Nanobody swaps against a YopX family protein from Paenibacillus polymyxa

An arginine on a loop of the target is the landmark of this site, and the starting nanobody surrounds it with residues from its framework and all three CDRs. The target is a YopX family protein from Paenibacillus polymyxa, possibly just one domain of it.

Target: MRELKYKFWDREEKRMIGPNLDSERYYIGSYNGLALFDTEREDEDGYTYQMDVEFLQYTGLKDRNGKEAYHKDIVDYEGFLYVIEWDEKNTGFYLAYIRDLHNPESEEHLKGSCITLSTIKSHILEPGKLLLGEDTP

Starting nanobody: EVQLLESGGGLVQPGGSLRLSCAASGRSISTGDLAWFRQAPGKERELVSEINYNGRTRYADSVKGRFTISRDNSKNTLYLQMNSLKPEDTAVYYCNALDLEGSYLYEYWGQGTLVTVSS

Modelled complex:
Amino acid sequence: MRELKYKFWDREEKRMIGPNLDSERYYIGSYNGLALFDTEREDEDGYTYQMDVEFLQYTGLKDRNGKEAYHKDIVDYEGFLYVIEWDEKNTGFYLAYIRDLHNPESEEHLKGSCITLSTIKSHILEPGKLLLGEDTP
Amino acid sequence: EVQLLESGGGLVQPGGSLRLSCAASGRSISTGDLAWFRQAPGKERELVSEINYNGRTRYADSVKGRFTISRDNSKNTLYLQMNSLKPEDTAVYYCNALDLEGSYLYEYWGQGTLVTVSS
């Protein structure tokens, strides 16, 4: 049986949580789909706080250094960067070439099995900030 | 933080050559993965070429053999040598950098420089 593990990207606090959750504080609920709750906080109505997180599934594969690879991890394969993405059509993880993420049919994308020959470098891609405060393009 | 500034665009006849430059400031980009993209009117932005921190390069099929990407880390500058230019190379060309900081990979863009290939 494939291990079902998740990491959680907290969009509010900008930090990674898990995969080993503190079960005295956090729990996963099935409330309109999967959600993560923080028992130490309450919302405006007094209910347990539902966290603003992205669920990042374990791929079932480890990189070349034995590190567990998760959905949206950024990996280096033979000198170029890829994002671990989910192929909705074929229902599997694959390596999306970071320079062509918008094109699911890119010839540069790689099979998910290439994860085992890759090195995890980063977990989140963010737009950079300009030194002069101008945004382009 | 990184700022990218392109230059070297202009009007050139078919078969001509241009050299684009992208000067970076704020931080050294010597460890970054650098790229040129282009966008023609009414079309999606497309990758032209990439050079990683180890000097490995990748080119779009449409420019392979005609364009050469290079970097000069001592000048903190990325270049694109464009030879045998065709009208279909007409586009705004953008410099791009991917830079690792902690758990984040930051993406920086330049403002673009226009290349027009026309008789």

All structures here are computed, and each change in binding reflects how a prediction model rates the interface, with nothing measured. Numbering runs sequentially along each chain, with no antibody scheme. Swaps are always in the binder, and "the parent" is the best design so far.

1. E107N. The binder's Glu107, in CDR3, pairs its backbone with those of target Glu126 and Gly128. Predicted binding is weaker. Asn107 loses that pairing and only grazes target Thr136. Asparagine could make the same backbone bonds, so the side chain probably matters indirectly, through how the loop lies.

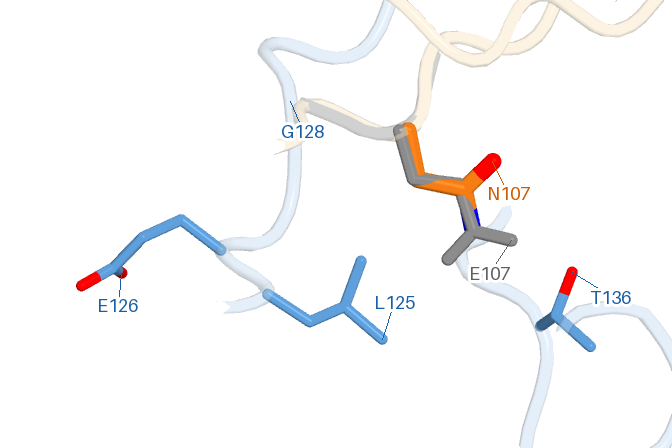
E107N near target Glu126, Gly128 and Thr136, with the old side chain gray, the new one orange and target residues blue. These views use one predicted model apiece and draw its polar contacts as dashes; the text follows the consensus of the predictions, so the two can differ.

2. R58V. Arg58 in CDR2 lies against target Phe80 and Tyr97, hydrogen bonds to Tyr82 and forms a salt bridge with Glu108. The prediction hardly moves, so the parent stays. Val58 keeps only Phe80, which the binder's Asn52 now touches too. Either the arginine's polar contacts add little, or the new packing makes up for them.

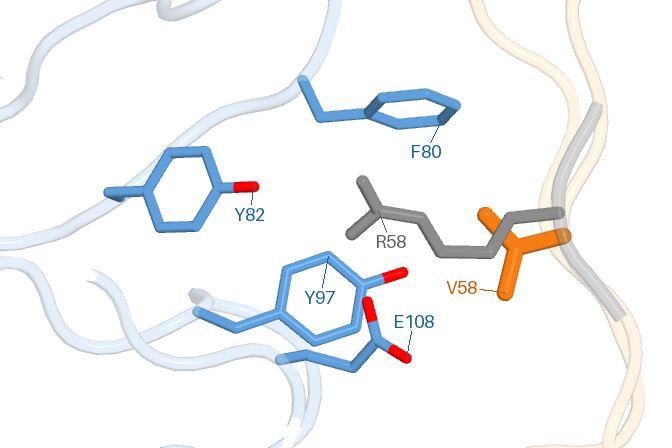
R58V with target Phe80, Tyr82, Tyr97 and Glu108.

3. A35Y+L105I+Y108Q. Ala35 in CDR1 brushes target Arg99. In CDR3, Leu105 rests against target Ile74, Leu81 and Leu125 and makes backbone bonds to Ser122, Ile124 and Glu126, while Tyr108 covers target Gly128 and Lys129. The mutant comes out behind in the prediction. It docks differently, with Tyr35 against Arg99, Ile105 among target Ile98, Ile124 and Leu131, and Gln108 without a lasting partner. Losing the backbone bonds at 105 may contribute, but no single swap can be blamed.

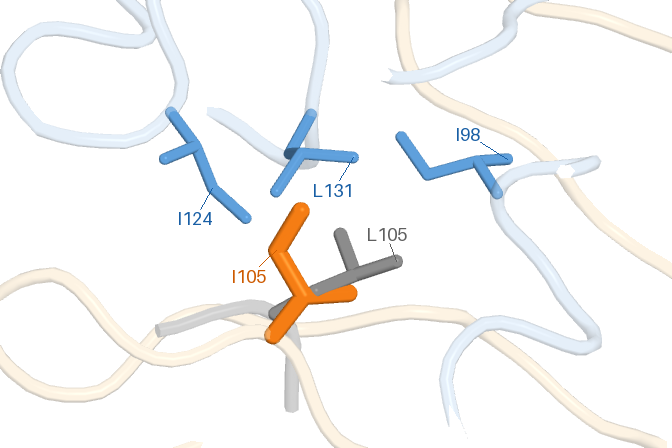
L105I with target Ile98, Ile124 and Leu131, the old binder laid onto the new pose.

4. S103G+Y104F+E107D. Ser103 makes backbone bonds to target Ser122 and His123. Tyr104 touches target Trp9, Ile124 and Glu126 and hydrogen bonds to the backbone of Lys14, and Glu107 has its backbone pairing. These swaps weaken predicted binding. Gly103 keeps only Ser122, Phe104 keeps only Trp9, and Asp107 moves to target Leu131. The binder's Leu105 also loses several contacts, suggesting that modest changes together loosen this whole stretch of CDR3.

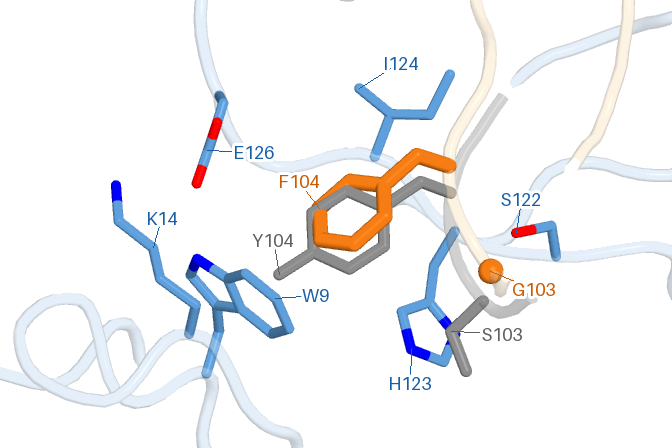
Y104F and S103G with target Trp9, Lys14, Ser122, His123, Ile124 and Glu126.

5. L34T+E107Y+Y108S. Leu34 in CDR1 has only a glancing contact with target Arg99, while the binder's Glu107 and Tyr108 run along the target from Glu126 to Lys129. In the prediction, this mutant falls behind the parent. The pose shifts: Thr34 still grazes Arg99, Tyr107 meets target Leu132, Ser108 holds nothing steadily, and Tyr104 leaves target Trp9 and Lys14. As in the earlier mutants at 107, the backbone pairing there disappears, a plausible part of the cost.

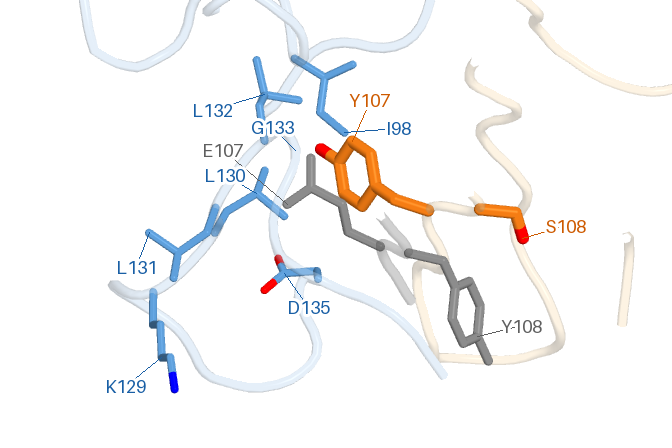
E107Y and Y108S beside target Lys129, Leu130, Leu131 and Leu132.

6. N96V. Asn96, at the base of CDR3, hydrogen bonds to target Arg99. Predicted binding is far weaker, and the model cannot place the nanobody with confidence. Valine has no side-chain oxygen to accept a hydrogen bond, so it probably leaves the enclosed arginine short of a partner. Its branching could also disturb the base of the loop.

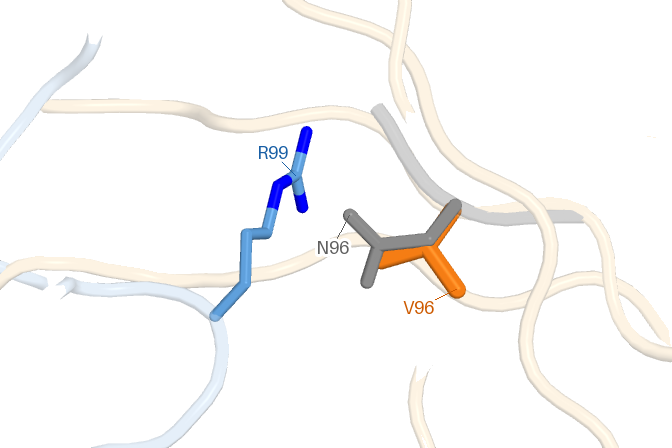
N96V beside target Arg99, the mutant laid onto the parent's pose.

7. A35E+R58K+L105G. Ala35 sits at the edge of target Arg99, Arg58 spans target Phe80, Tyr97 and Glu108, and Leu105 fills the patch by target Ile74 and Leu81. This combination comes out far behind in the prediction, with no reliable docking to read contacts from. Glycine removes a hydrophobic anchor and makes the loop floppier, while glutamate may be too large for position 35 despite the positive charge nearby. Either could contribute.

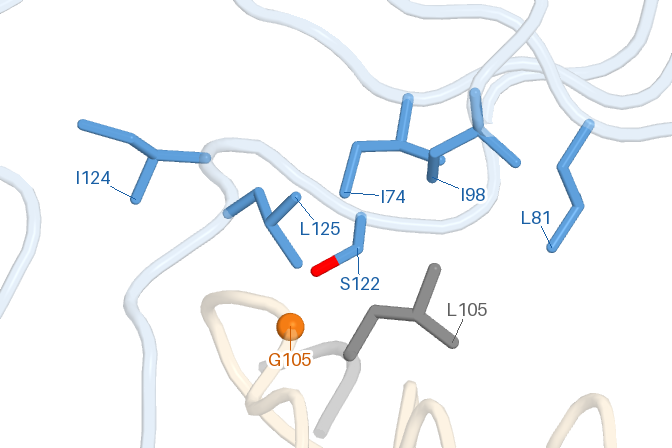
L105G with target Ile74, Leu81, Ile98, Ser122, Ile124 and Leu125.

8. A35E+R58M+L98W. Ala35 borders target Arg99, Arg58 bridges to target Glu108, and the binder's Leu98 nestles against target Ile98 and Arg99. The result is much weaker predicted binding, and the binding mode is uncertain. Since valine is tolerated at 58, I would look first at the other two swaps, which both add bulk around Arg99, though neither is tested alone.

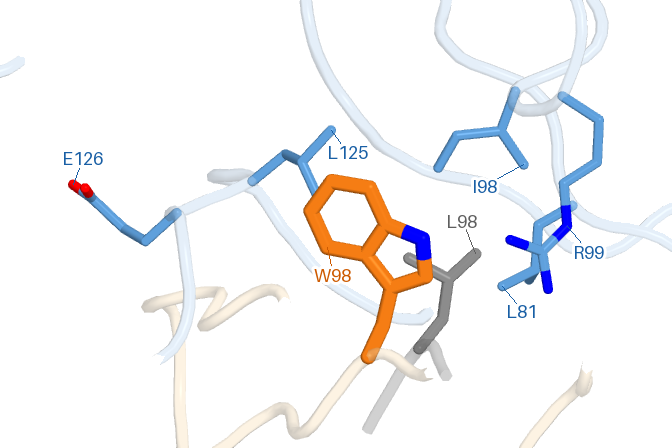
L98W near target Leu81, Ile98 and Arg99, the mutant laid onto the parent's pose.

9. R56G+R58K. Arg56 in CDR2 hydrogen bonds to the backbone of target Glu78 and leans on Phe80, next to Arg58 with its aromatic contacts and salt bridge. Predicted binding is stronger, and this mutant becomes the parent. Lys58 retains target Phe80, Tyr97 and the bridge to Glu108, but drops Tyr82. Gly56 scarcely reaches Phe80, while the binder's Asn52 gains contact with it. Relieving crowding around that ring may help, although the two swaps cannot be separated.

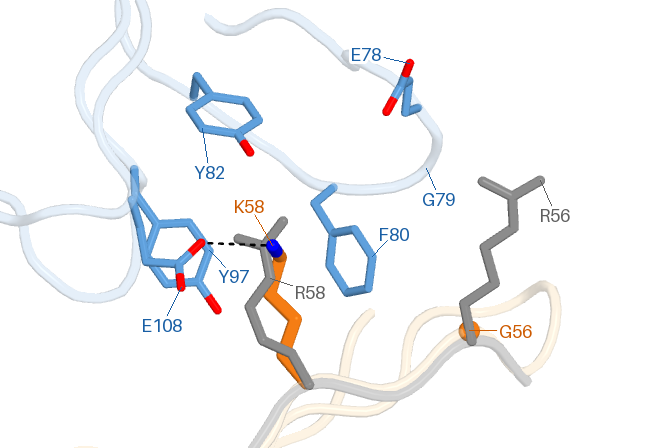
R58K and R56G with target Glu78, Phe80, Tyr82, Tyr97 and Glu108.

10. Y106R. In the current parent, Tyr106 of CDR3 lies against target Glu126. The two designs are about level in the prediction, and the swap is not kept. Arg106 forms a salt bridge with Glu126, but the binder's Leu105 and Glu107 lose backbone bonds to that residue, and Leu105 loses another to target Ser122. The gain and losses may simply cancel.

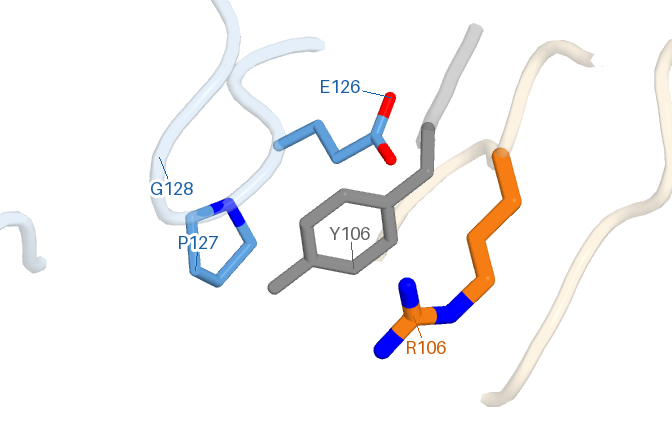
Y106R with target Glu126, Pro127 and Gly128.

11. D33N. Asp33 in CDR1 touches target Leu81 and hydrogen bonds through its backbone to Arg99. The mutant comes out ahead in the prediction and is the new parent. Asn33 keeps the Arg99 bond and adds one to the backbone of target Gly79. The pose shifts, so that the binder's Asn52 switches from target Gly79 to Glu78 and Tyr53 bonds to target Asp76. An amide can donate a hydrogen bond where a carboxylate cannot, and shedding negative charge probably suits this acidic edge.

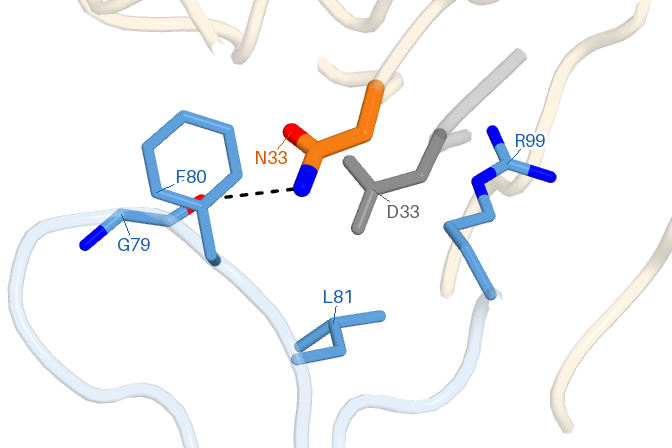
D33N with target Gly79, Phe80, Leu81 and Arg99.

12. E50G+Y53D. Glu50 in CDR2 forms a salt bridge with target Arg99, hydrogen bonds to Tyr97 and touches Phe80. Tyr53 bonds to target Asp76 and lies over Gly79. Predicted binding drops sharply. Neither new residue keeps a stable contact, although the binder's Ala35 now presses against Arg99. The likely problems are that the arginine loses its counter-charge and that Asp53 brings a negative charge toward Asp76, in unknown proportions.

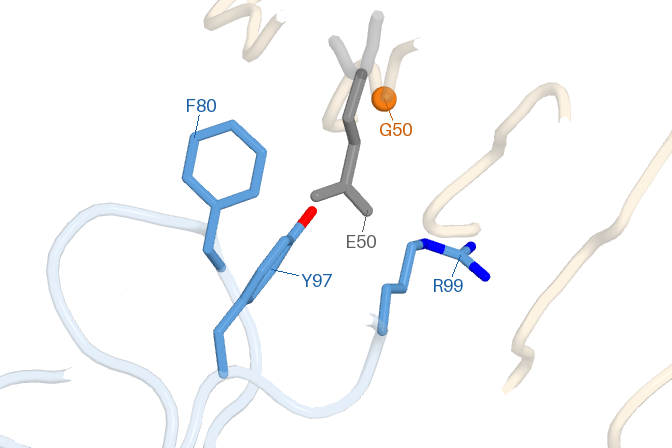
E50G with target Phe80, Tyr97 and Arg99.

13. N54L+L100I+Y104I. Asn54 in CDR2 just reaches target Gly79. In CDR3, Leu100 contacts target Leu81 and Lys121, and Tyr104 by now only skims target Ser122. Together the swaps strengthen predicted binding, and all three carry forward. Leu54 settles against Gly79, Ile100 adds Ser122 to its contacts, and Ile104 lightly touches Ser122 and target Glu126 to Gly128. The binder's Leu98 also regains target Ile98. A snugger nonpolar fit is a reasonable explanation, with no one swap singled out.

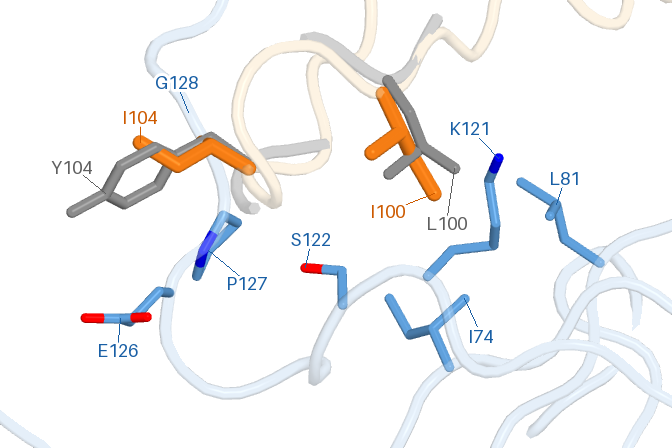
L100I and Y104I with target Leu81, Lys121, Ser122, Glu126, Pro127 and Gly128.

14. L34P. Leu34 makes only marginal contact with target Arg99. With proline here, predicted binding is weaker. Pro34 grazes Arg99 much as before, so its own contacts do not explain the result. Elsewhere a few contacts appear, but the binder's Leu98 loses target Ile98, and Ile100 loses target Leu81 and Ser122. Proline may distort the backbone that supports CDR3.

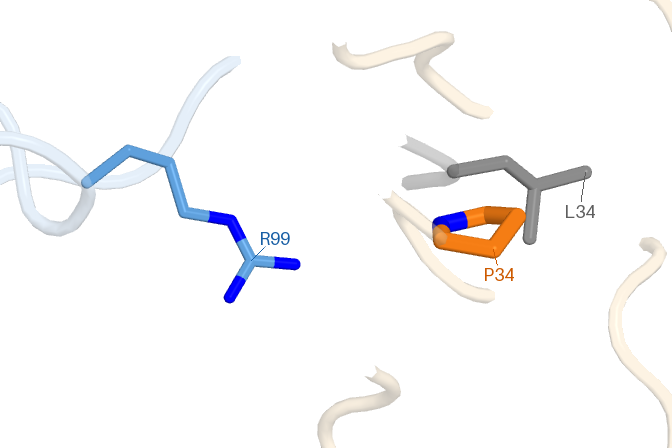
L34P beside target Arg99.

15. A35Y+N52W+G56M. Ala35 is next to target Arg99 and Gly56 next to target Phe80. Asn52 bonds to the backbone of target Glu78 and fits against Gly79 and Phe80. The prediction puts this mutant far behind, without a trustworthy pose. All three side chains grow, so overcrowding is the natural suspect, along with the loss of the asparagine's hydrogen bond.

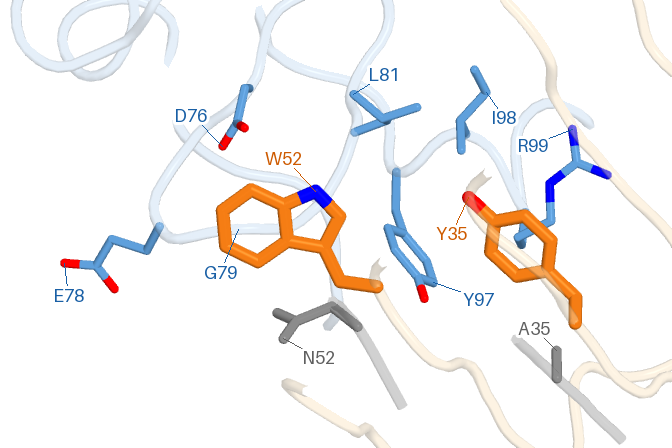
N52W and A35Y near target Glu78, Gly79, Tyr97 and Arg99.

16. E50I+N52R+L105I. Glu50 engages target Arg99, Tyr97 and Phe80, and Asn52 holds the target's Glu78 to Phe80 turn. Leu105 now touches target Ile74 and pairs its backbone with Gly128. Predicted binding is far weaker, and no convincing complex emerges. As with glycine at 50, the salt bridge to Arg99 becomes impossible, which is one likely cause. The long arginine at 52 and the branched isoleucine at 105 may add to it.

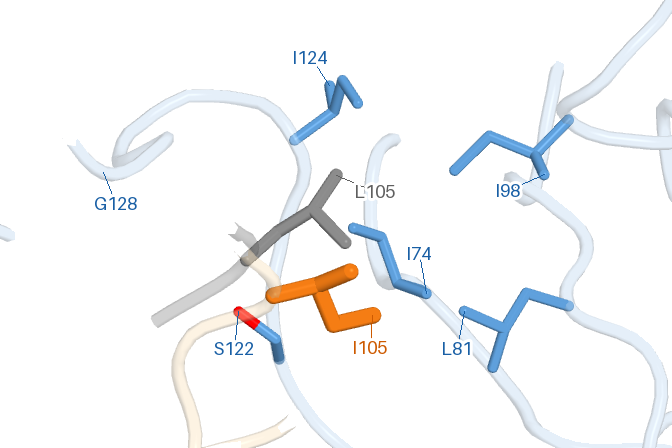
L105I near target Ile74, Leu81 and Gly128, the mutant laid onto the parent's pose.

The best design overall is mutant 13, which carries D33N+N54L+R56G+R58K+L100I+Y104I. Its predicted binding is far stronger than that of the start, and its interface is modelled with confidence.

Final nanobody: EVQLLESGGGLVQPGGSLRLSCAASGRSISTGNLAWFRQAPGKERELVSEINYLGGTKYADSVKGRFTISRDNSKNTLYLQMNSLKPEDTAVYYCNALDIEGSILYEYWGQGTLVTVSS

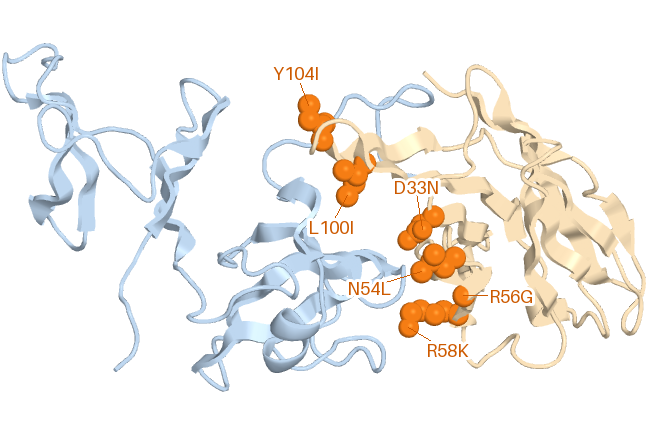
The whole final complex, with the target pale blue, the binder pale orange and side chains that differ from the start as orange spheres.

The predictions favor, above all, a close-fitting polar cradle for target Arg99: an acid at binder position 50, a hydrogen bond acceptor at 96, and Phe37, Leu47 and Leu98 around them. Asn96 has the clearest evidence, because it is swapped alone. Every mutant that enlarges Ala35 or replaces Glu50 fares worse, though always with other swaps present.

Along target Asp76 to Phe80, they favor a neutral hydrogen bond donor at binder position 33, a compact Asn52 and Tyr53, with Leu54 and Gly56 accepted as parts of successful combinations. Position 58 is more forgiving: lysine keeps the salt bridge to target Glu108, but valine does as well as arginine without it.

In CDR3, they favor medium-sized aliphatic side chains, with Ile100 by target Leu81 and Leu105 by target Ile74, and no replacement tried for the binder's Glu107 helps. The things to avoid are proline at 34, added bulk around target Arg99 or the Gly79 turn, and acidic side chains facing target Asp76 and Glu78.